# Mutating a nanobody against a leucine-rich repeat protein

Target, a leucine-rich repeat domain-containing protein from Aphanizomenonaceae (possibly just one domain): MKLSVVATTIFTLTLGFYTPKVTAAPIKTPKTFTEWCQQKASLPQETRRTVEALLNVAETQNCSQANQTLTNLTFLDLGGNKISDIKPLSNLTKLTTLYLG

Starting nanobody, numbered sequentially along the chain: EVQLQASGGGLVQAGGSLRLSCAASGRTSSIKIMAWFRQAPGKEREFVTAIRLGDGFTSYTDSVKGRFTISRDNAKNTVYLEMNSLKPEDTAVYYCATPRGTFRALTGLDDGKTYWGQGTQVTVSS

Folding the sequences together gives this model.
């Protein structure tokens, strides 16, 4: 199972009888670590903490380079980083063991 | 500057048991995590189990849970893998590994970020 599912909040604007057709906003959930990393500055603090911890593991601040390293991990120890949001790890499909403690 | 020596492999009947050892030498105070990987012929090296040496926290790949147990003897700088209820699909070369320096992750690749032991062959006959 994927590590997270993000529900999209839909805004409805109504102006008399001319309501615009509201389509579901595109799900803006990043799919790769590169995407999580590229929007780091706009993430909630708990999510950004996880992205920053992963950049430290990959030993780079370059998002694509980090993604390349992280997608090969099978074991990862993030203990001591106060991790509470693991959505940024959701695309690391080779990862069999994750320690947060 | 860390050397790992794996031993204890052999030939065993299905349902049998083996105990592997991984002895560390060199700068052993820098070792924080010890892991076992295995590689069957024609397959990629895969993660089996790991132990965090400071607190003894362990993790296992799903296929070995309940059958394999990793343990440590920090006084001897040695980690053990007790393998019970062995199956033919457990046949592989088993490697112990530790991340270099402060790196806290393992890829299973020979990428210069991991100290690898020499492998020890485990063969499980049906």
């Amino acid at each position: 199972m994927k590590l997270s599912v993000v529900a999209t909040t839909i805004f409805t604007l109504t102006l008399g009888f001319y309501t615009p057709k509201v389509t579901a906003a595109p799900i803006k959930t990043p799919k790769t670590f590169t995407e999580w990393c590229q929007q780091k500055a706009s993430l909630p603090q708990e999510t950004r903490r996880t992205v920053e911890a992963l950049l430290n593991v990959a030993e780079t601040q370059n998002c694509s380079q980090a993604n390349q390293t992280l997608t090969n991990l099978t074991f990862l120890d993030l203990g001591g980083n106060k991790i509470s949001d693991i959505k940024p790890l959701s695309n690391l499909t080779k990862l069999t063991t994750l320690y947060l403690g | 500057e860390v050397q790992l020596q794996a031993s204890g492999g052999g030939l065993v009947q299905a349902g049998g048991s083996l105990r592997l050892s991984c002895a560390a030498s060199g700068r052993t105070s820098s070792i924080k995590i010890m892991a076992w990987f295995r590689q069957a012929p024609g397959k990629e090296r895969e993660f089996v189990t790991a132990i965090r040496l400071g607190d003894g926290f362990t993790s296992y790949t799903d296929s070995v849970k309940g059958r394999f147990t990793i343990s440590r003897d920090n006084a001897k700088n040695t980690v053990y893998l007790e393998m019970n209820s062995l199956k033919p699909e457990d046949t592989a070369v088993y490697y112990c590994a530790t991340p270099r320096g402060t790196f806290r992750a393992l890829t299973g690749l020979d990428d210069g970020k991991t100290y690898w032991g020499q492998g020890t062959q485990v063969t499980v006959s049906s």

The site centred on the target's strand residues Thr74 to Asp77 and Thr97 to Tyr99, flanked by the helical Val57, Thr69 and Asn72. The nanobody's CDR3 paired with the first strand through backbone hydrogen bonds, while CDR2 reached the second. Nothing was measured in a lab: every structure and outcome here was computed. Each round mutated the parent, meaning the best design up to then.

## Round 1: Positions 52 and 59

Changing arginine 52 to leucine and serine 59 to glycine, both in CDR2, was predicted to strengthen binding. Arg52 had formed a salt bridge with target Asp77 and a hydrogen bond to Tyr99. Leucine gave these up but lay against both the Phe75 and Tyr99 rings, a plausible home for a hydrophobic side chain. Gly59 kept little of serine's contact with target Thr97, which binder Phe57 now reached. This became the parent.

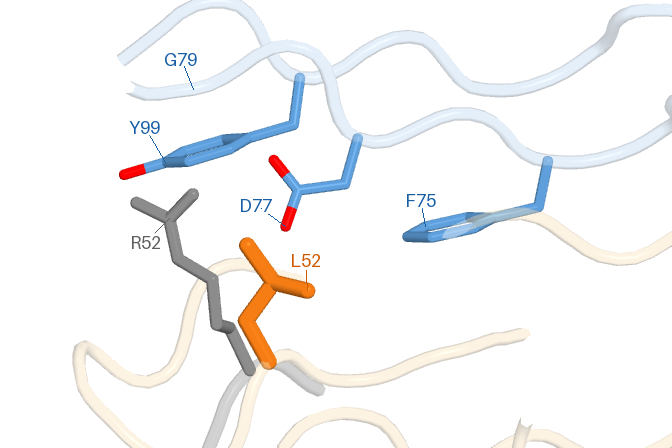
Arginine 52 to leucine near target Phe75, Asp77 and Tyr99, with the old side chain gray, the new one orange and target residues blue. Here and below, any dashes link polar atoms that lie close in one sampled model; a bond that most other predictions lack is treated as absent in the text.

## Round 2: Position 106

Mutating leucine 106 to isoleucine in CDR3 was predicted to be harmful. The backbone hydrogen bonds to target Thr74 and Phe75 survived, but packing against Phe75 disappeared. Isoleucine branches closer to the backbone, which probably suited that ring less well.

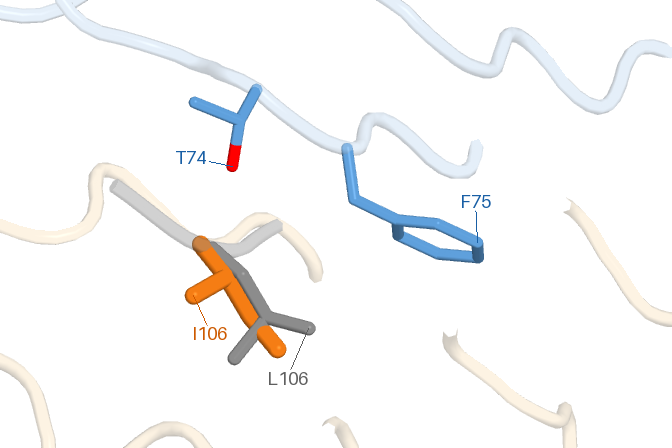
Leucine 106 to isoleucine beside target Thr74 and Phe75.

## Round 3: Positions 57 and 103

Combining phenylalanine 57 to methionine with phenylalanine 103 to leucine was predicted to weaken binding sharply. No reliable complex emerged. The parent's Phe57 had covered target Thr97 and Tyr99, and its Phe103, in CDR3, had rested on target Val57. Losing either ring could have been responsible.

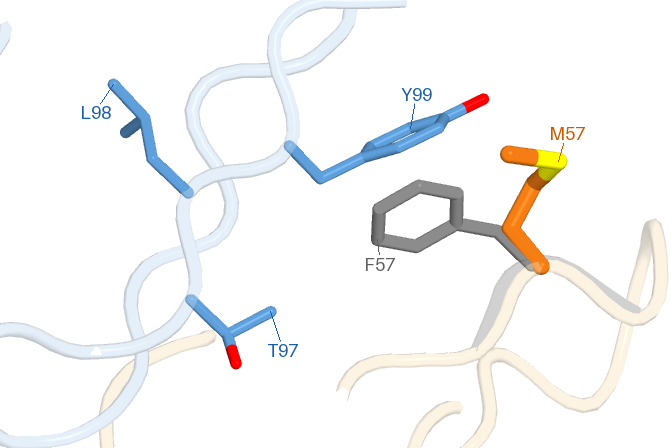
Phenylalanine 57 to methionine, overlaid on the parent's pose near target Thr97, Leu98 and Tyr99.

## Round 4: Positions 50 and 106

Alanine 50 to leucine, together with leucine 106 to isoleucine, was predicted to be very harmful. The binding pose became uncertain. Both original residues had touched target Phe75. Isoleucine alone had cost less, so the larger side chain at CDR2 position 50 may have crowded that ring.

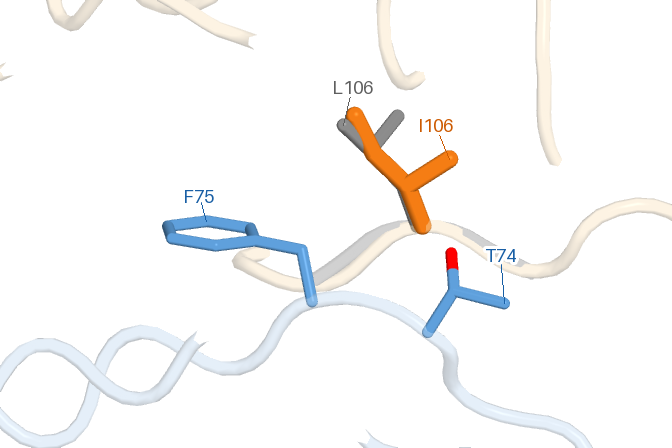
Leucine 106 to isoleucine with target Thr74 and Phe75.

## Round 5: Positions 106 and 107

With leucine 106 to isoleucine and threonine 107 to glutamine, binding was predicted to weaken greatly. The nanobody could not be placed with confidence. Thr107 had nestled against target Asn72 and Leu73, and a longer, more flexible glutamine may have compounded isoleucine's poorer fit.

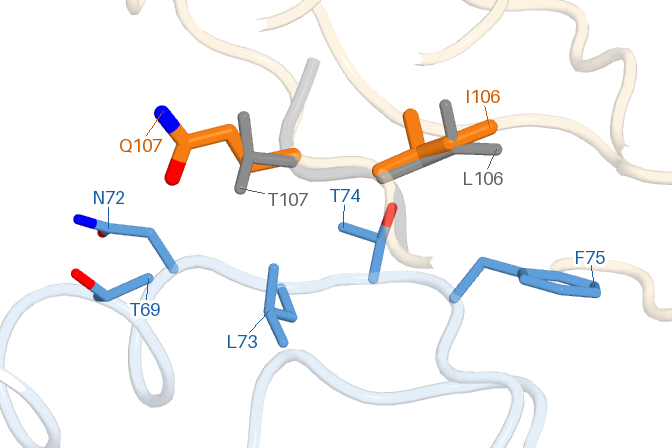
Leucine 106 to isoleucine and threonine 107 to glutamine along target Asn72 to Phe75.

## Round 6: Position 52

Reverting leucine 52 to arginine was predicted to weaken binding. The salt bridge with target Asp77 returned, but position 52 lost Phe75 and binder Phe57 lost Thr97. Hydrophobic packing here appeared to be worth more than an ion pair, whose charges must shed water to form it.

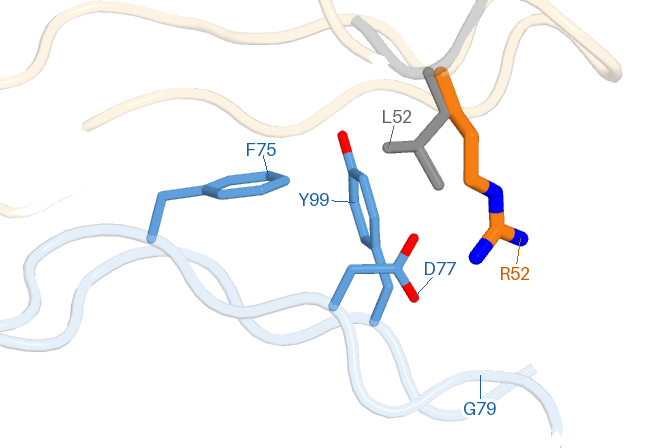
Leucine 52 to arginine among target Phe75, Asp77 and Tyr99.

## Round 7: Position 107

Switching threonine 107 to arginine was predicted to be harmful. Arginine kept the packing on target Asn72 and Leu73 and added a hydrogen bond to the Thr69 backbone, so the contacts did not explain the decline.

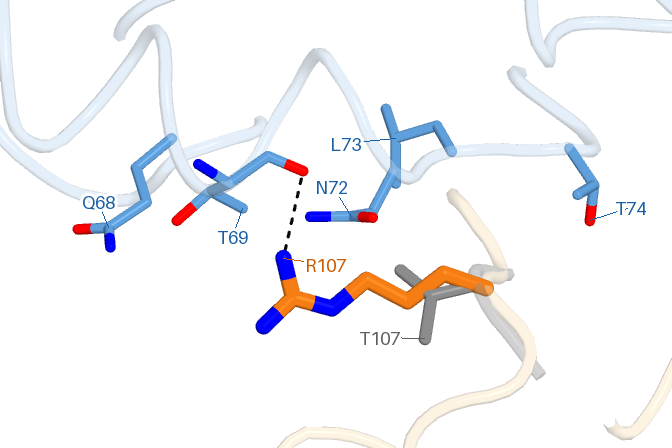
Threonine 107 to arginine near target Thr69, Asn72 and Leu73.

## Round 8: Position 59

Restoring glycine 59 to serine was predicted to be harmless, leaving binding about level. Serine packed against target Thr97 and hydrogen-bonded to it, where glycine had only grazed it. With round 6, this pointed to Leu52 as the source of the first gain. The parent kept Gly59.

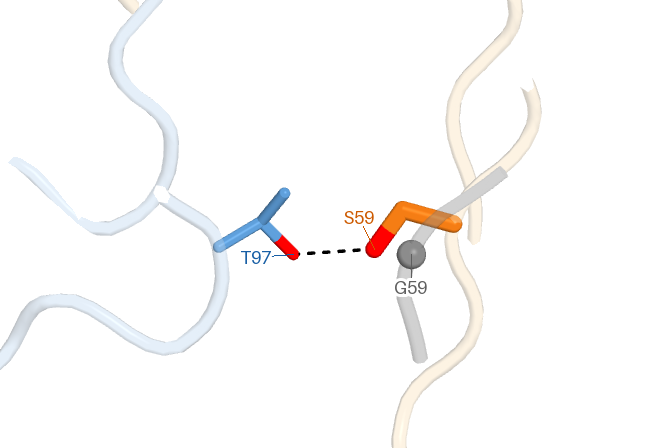
Glycine 59 to serine next to target Thr97.

## Round 9: Positions 103 and 106

Pairing phenylalanine 103 to tyrosine with leucine 106 to phenylalanine was predicted to be helpful. Phe106 retained leucine's backbone hydrogen bonds and its packing on target Phe75, now ring against ring. Tyr103 traded firm contact with target Val57 for light touches on Val57, Thr69 and Leu73, while binder Ala105 lost Leu73. Aromatic packing may have helped, but neither mutation was tested alone. Both entered the parent.

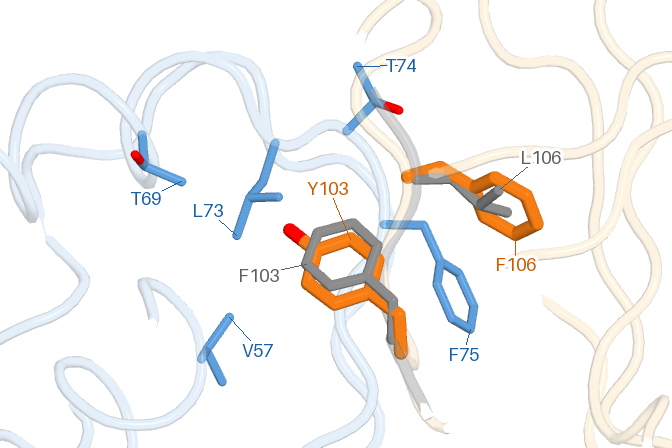
Leucine 106 to phenylalanine and phenylalanine 103 to tyrosine near target Val57, Leu73 and Phe75, with the old binder overlaid on the new pose.

## Round 10: Positions 103 and 109

Tyrosine 103 to phenylalanine plus leucine 109 to serine was predicted to weaken binding severely. Phe103 settled onto target Val57, and binder Ala105 regained Leu73. However, CDR3's Leu109 had leaned on target Asn72, and the small, polar serine made no lasting contact. That loss was a plausible cause, though it was not isolated.

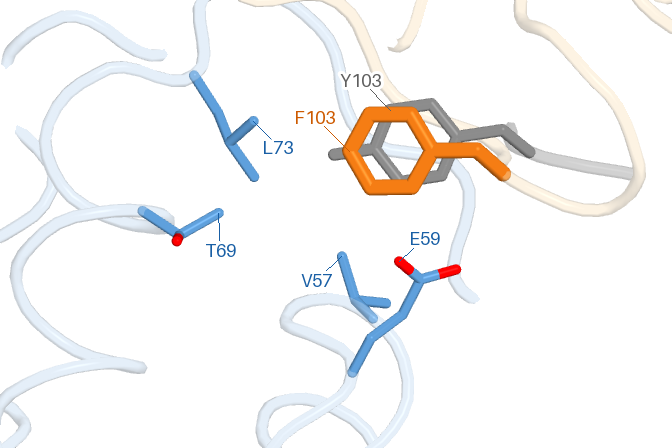
Tyrosine 103 to phenylalanine near target Val57, Glu59, Thr69 and Leu73.

## Round 11: Positions 106 and 109

Mutating phenylalanine 106 to isoleucine and leucine 109 to serine was predicted to be highly harmful. Ile106 again held the backbone pairing without packing on target Phe75, and Ser109 let go of Asn72. Backbone hydrogen bonds seemed unable to make up for the missing side-chain contacts.

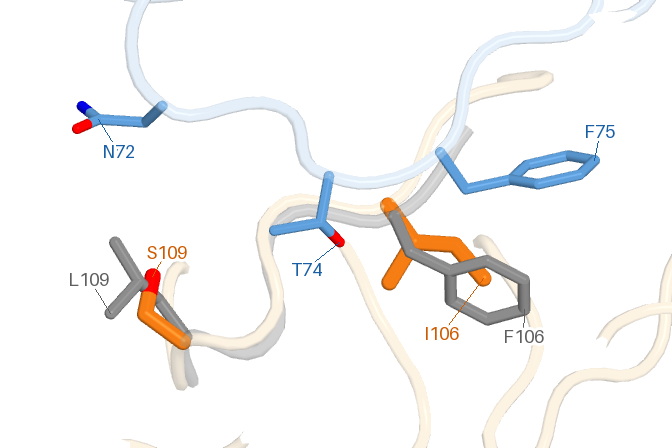
Phenylalanine 106 to isoleucine and leucine 109 to serine beside target Asn72, Thr74 and Phe75.

## Round 12: Positions 52 and 103

After leucine 52 to methionine and tyrosine 103 to threonine, predicted binding weakened dramatically. Met52 kept target Tyr99 but lost Phe75, and binder Phe57 slipped off Thr97, much as with arginine at 52. Thr103, probably too short, lacked even tyrosine's light contacts. Either change could have contributed.

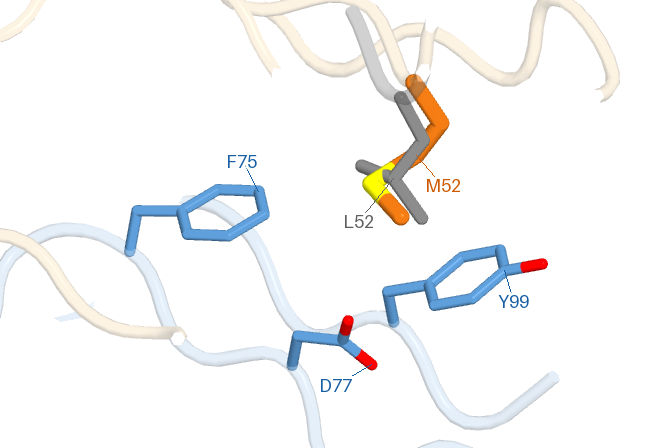
Leucine 52 to methionine near target Phe75, Asp77 and Tyr99.

## Round 13: Positions 107 and 109

Threonine 107 to glutamine with leucine 109 to serine was predicted to weaken binding by a wide margin. Glutamine preserved threonine's packing on target Asn72 and Leu73, so the visible loss was once more position 109's hold on Asn72.

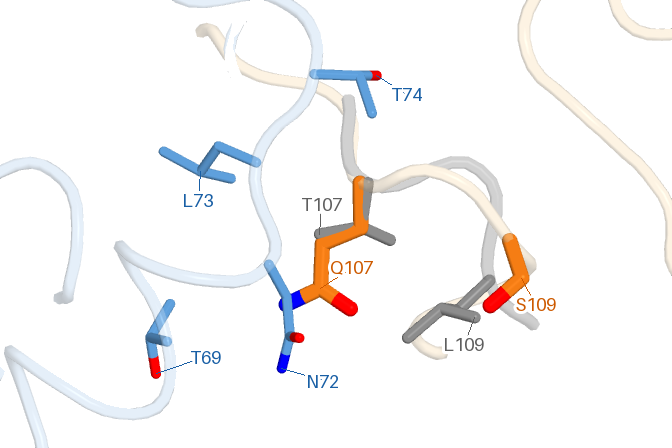
Threonine 107 to glutamine and leucine 109 to serine near target Asn72 and Leu73.

## Round 14: Positions 103 and 107

Making tyrosine 103 to phenylalanine alongside threonine 107 to glutamine was predicted to be very harmful. Phe103 only brushed target Val57, Glu59 and Leu73, while Gln107 still met Asn72 and Leu73. Binder Leu109, although unmutated, lost Asn72, suggesting that the loop had shifted.

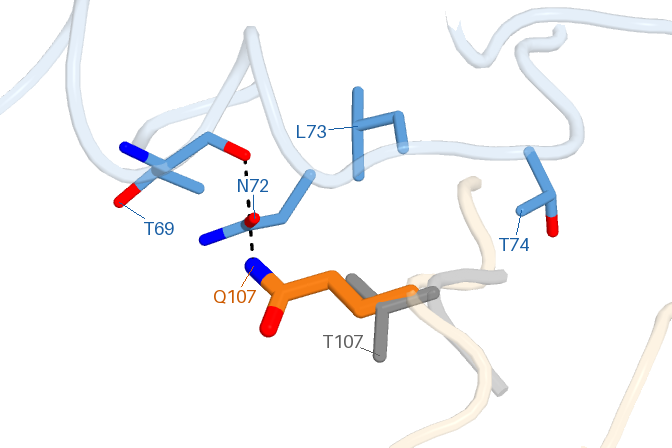
Threonine 107 to glutamine near target Thr69, Asn72 and Leu73.

## Round 15: Positions 33 and 57

Changing isoleucine 33 to tyrosine and phenylalanine 57 to serine was predicted to weaken binding. In CDR1, Tyr33 kept isoleucine's contact with target Phe75 and added packing and a hydrogen bond with Asp77. Ser57 still touched target Tyr99 but no longer Thr97. Losing that ring's coverage may have outweighed the additions.

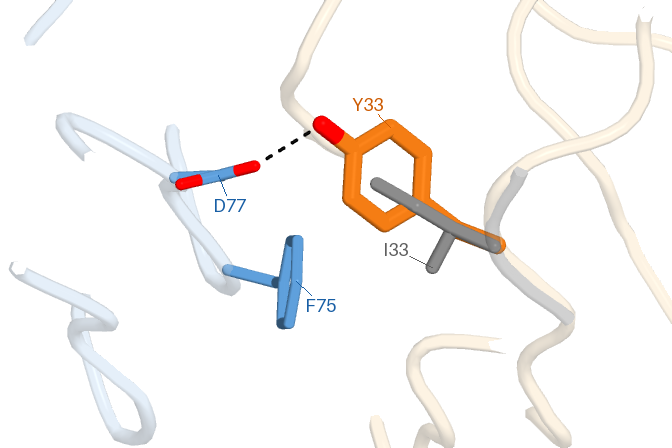
Isoleucine 33 to tyrosine beside target Phe75 and Asp77.

## Round 16: Position 108

Mutating glycine 108 to glutamate in CDR3 was predicted to strengthen binding. Glycine had scarcely reached target Thr74, whereas glutamate packed against it without forming a salt bridge. Binder Thr107 exchanged packing on Asn72 for a hydrogen bond to its backbone, Asp55 reached target Tyr99, and Ala105 regained Leu73. The new side chain may have both filled a gap and steadied the loop. It was kept.

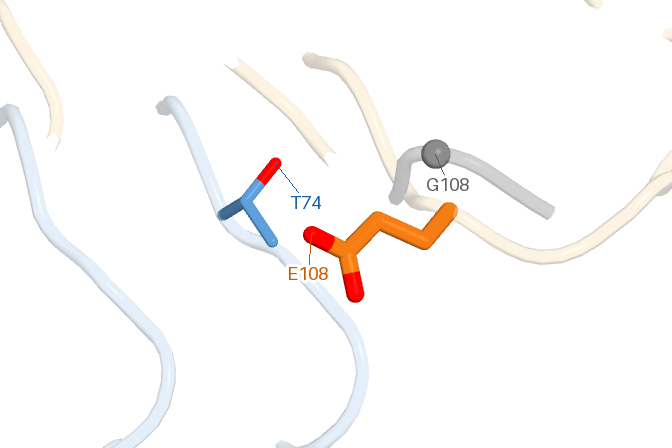
Glycine 108 to glutamate against target Thr74.

## What this target wants

The best design carried Leu52, Gly59, Tyr103, Phe106 and Glu108. It had a confidently modelled interface and far stronger predicted binding than the start.

Final sequence: EVQLQASGGGLVQAGGSLRLSCAASGRTSSIKIMAWFRQAPGKEREFVTAILLGDGFTGYTDSVKGRFTISRDNAKNTVYLEMNSLKPEDTAVYYCATPRGTYRAFTELDDGKTYWGQGTQVTVSS

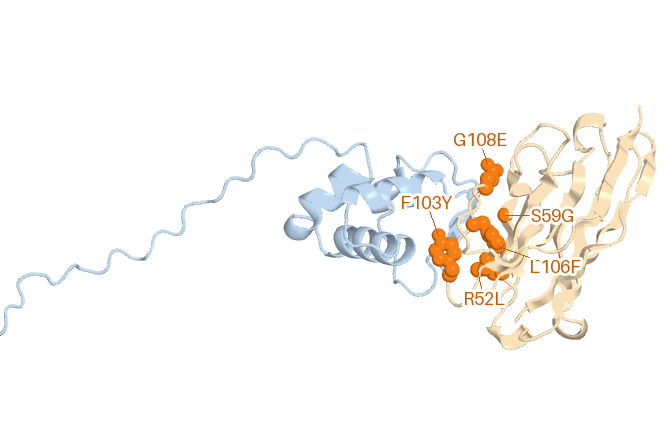
The final complex, with the target pale blue, the nanobody pale orange and side chains that differ from the start as orange spheres.

The predictions favored a hydrophobic cluster around target Phe75, built from binder Ile33, Phe47, Ala50, Leu52 and Phe106. Leucine suited position 52 better than arginine, and phenylalanine or leucine suited 106 better than isoleucine. Throughout the improvements, CDR3 stayed paired with the target strand through Arg104 and residue 106, with Arg104 also forming a salt bridge to Asp77.

Around that core, the predictions favored compact Thr107 by target Leu73 and glutamate over glycine at 108, against Thr74. Binder position 59 accepted glycine or serine. Evidence from paired mutations also supported keeping Leu109 on target Asn72, aromatic rings at binder positions 57 and 103, and a small residue at 50.

The things to avoid were isoleucine at 106, long side chains at 107, probably serine at 109, and giving up hydrophobic packing for an extra hydrogen bond or salt bridge.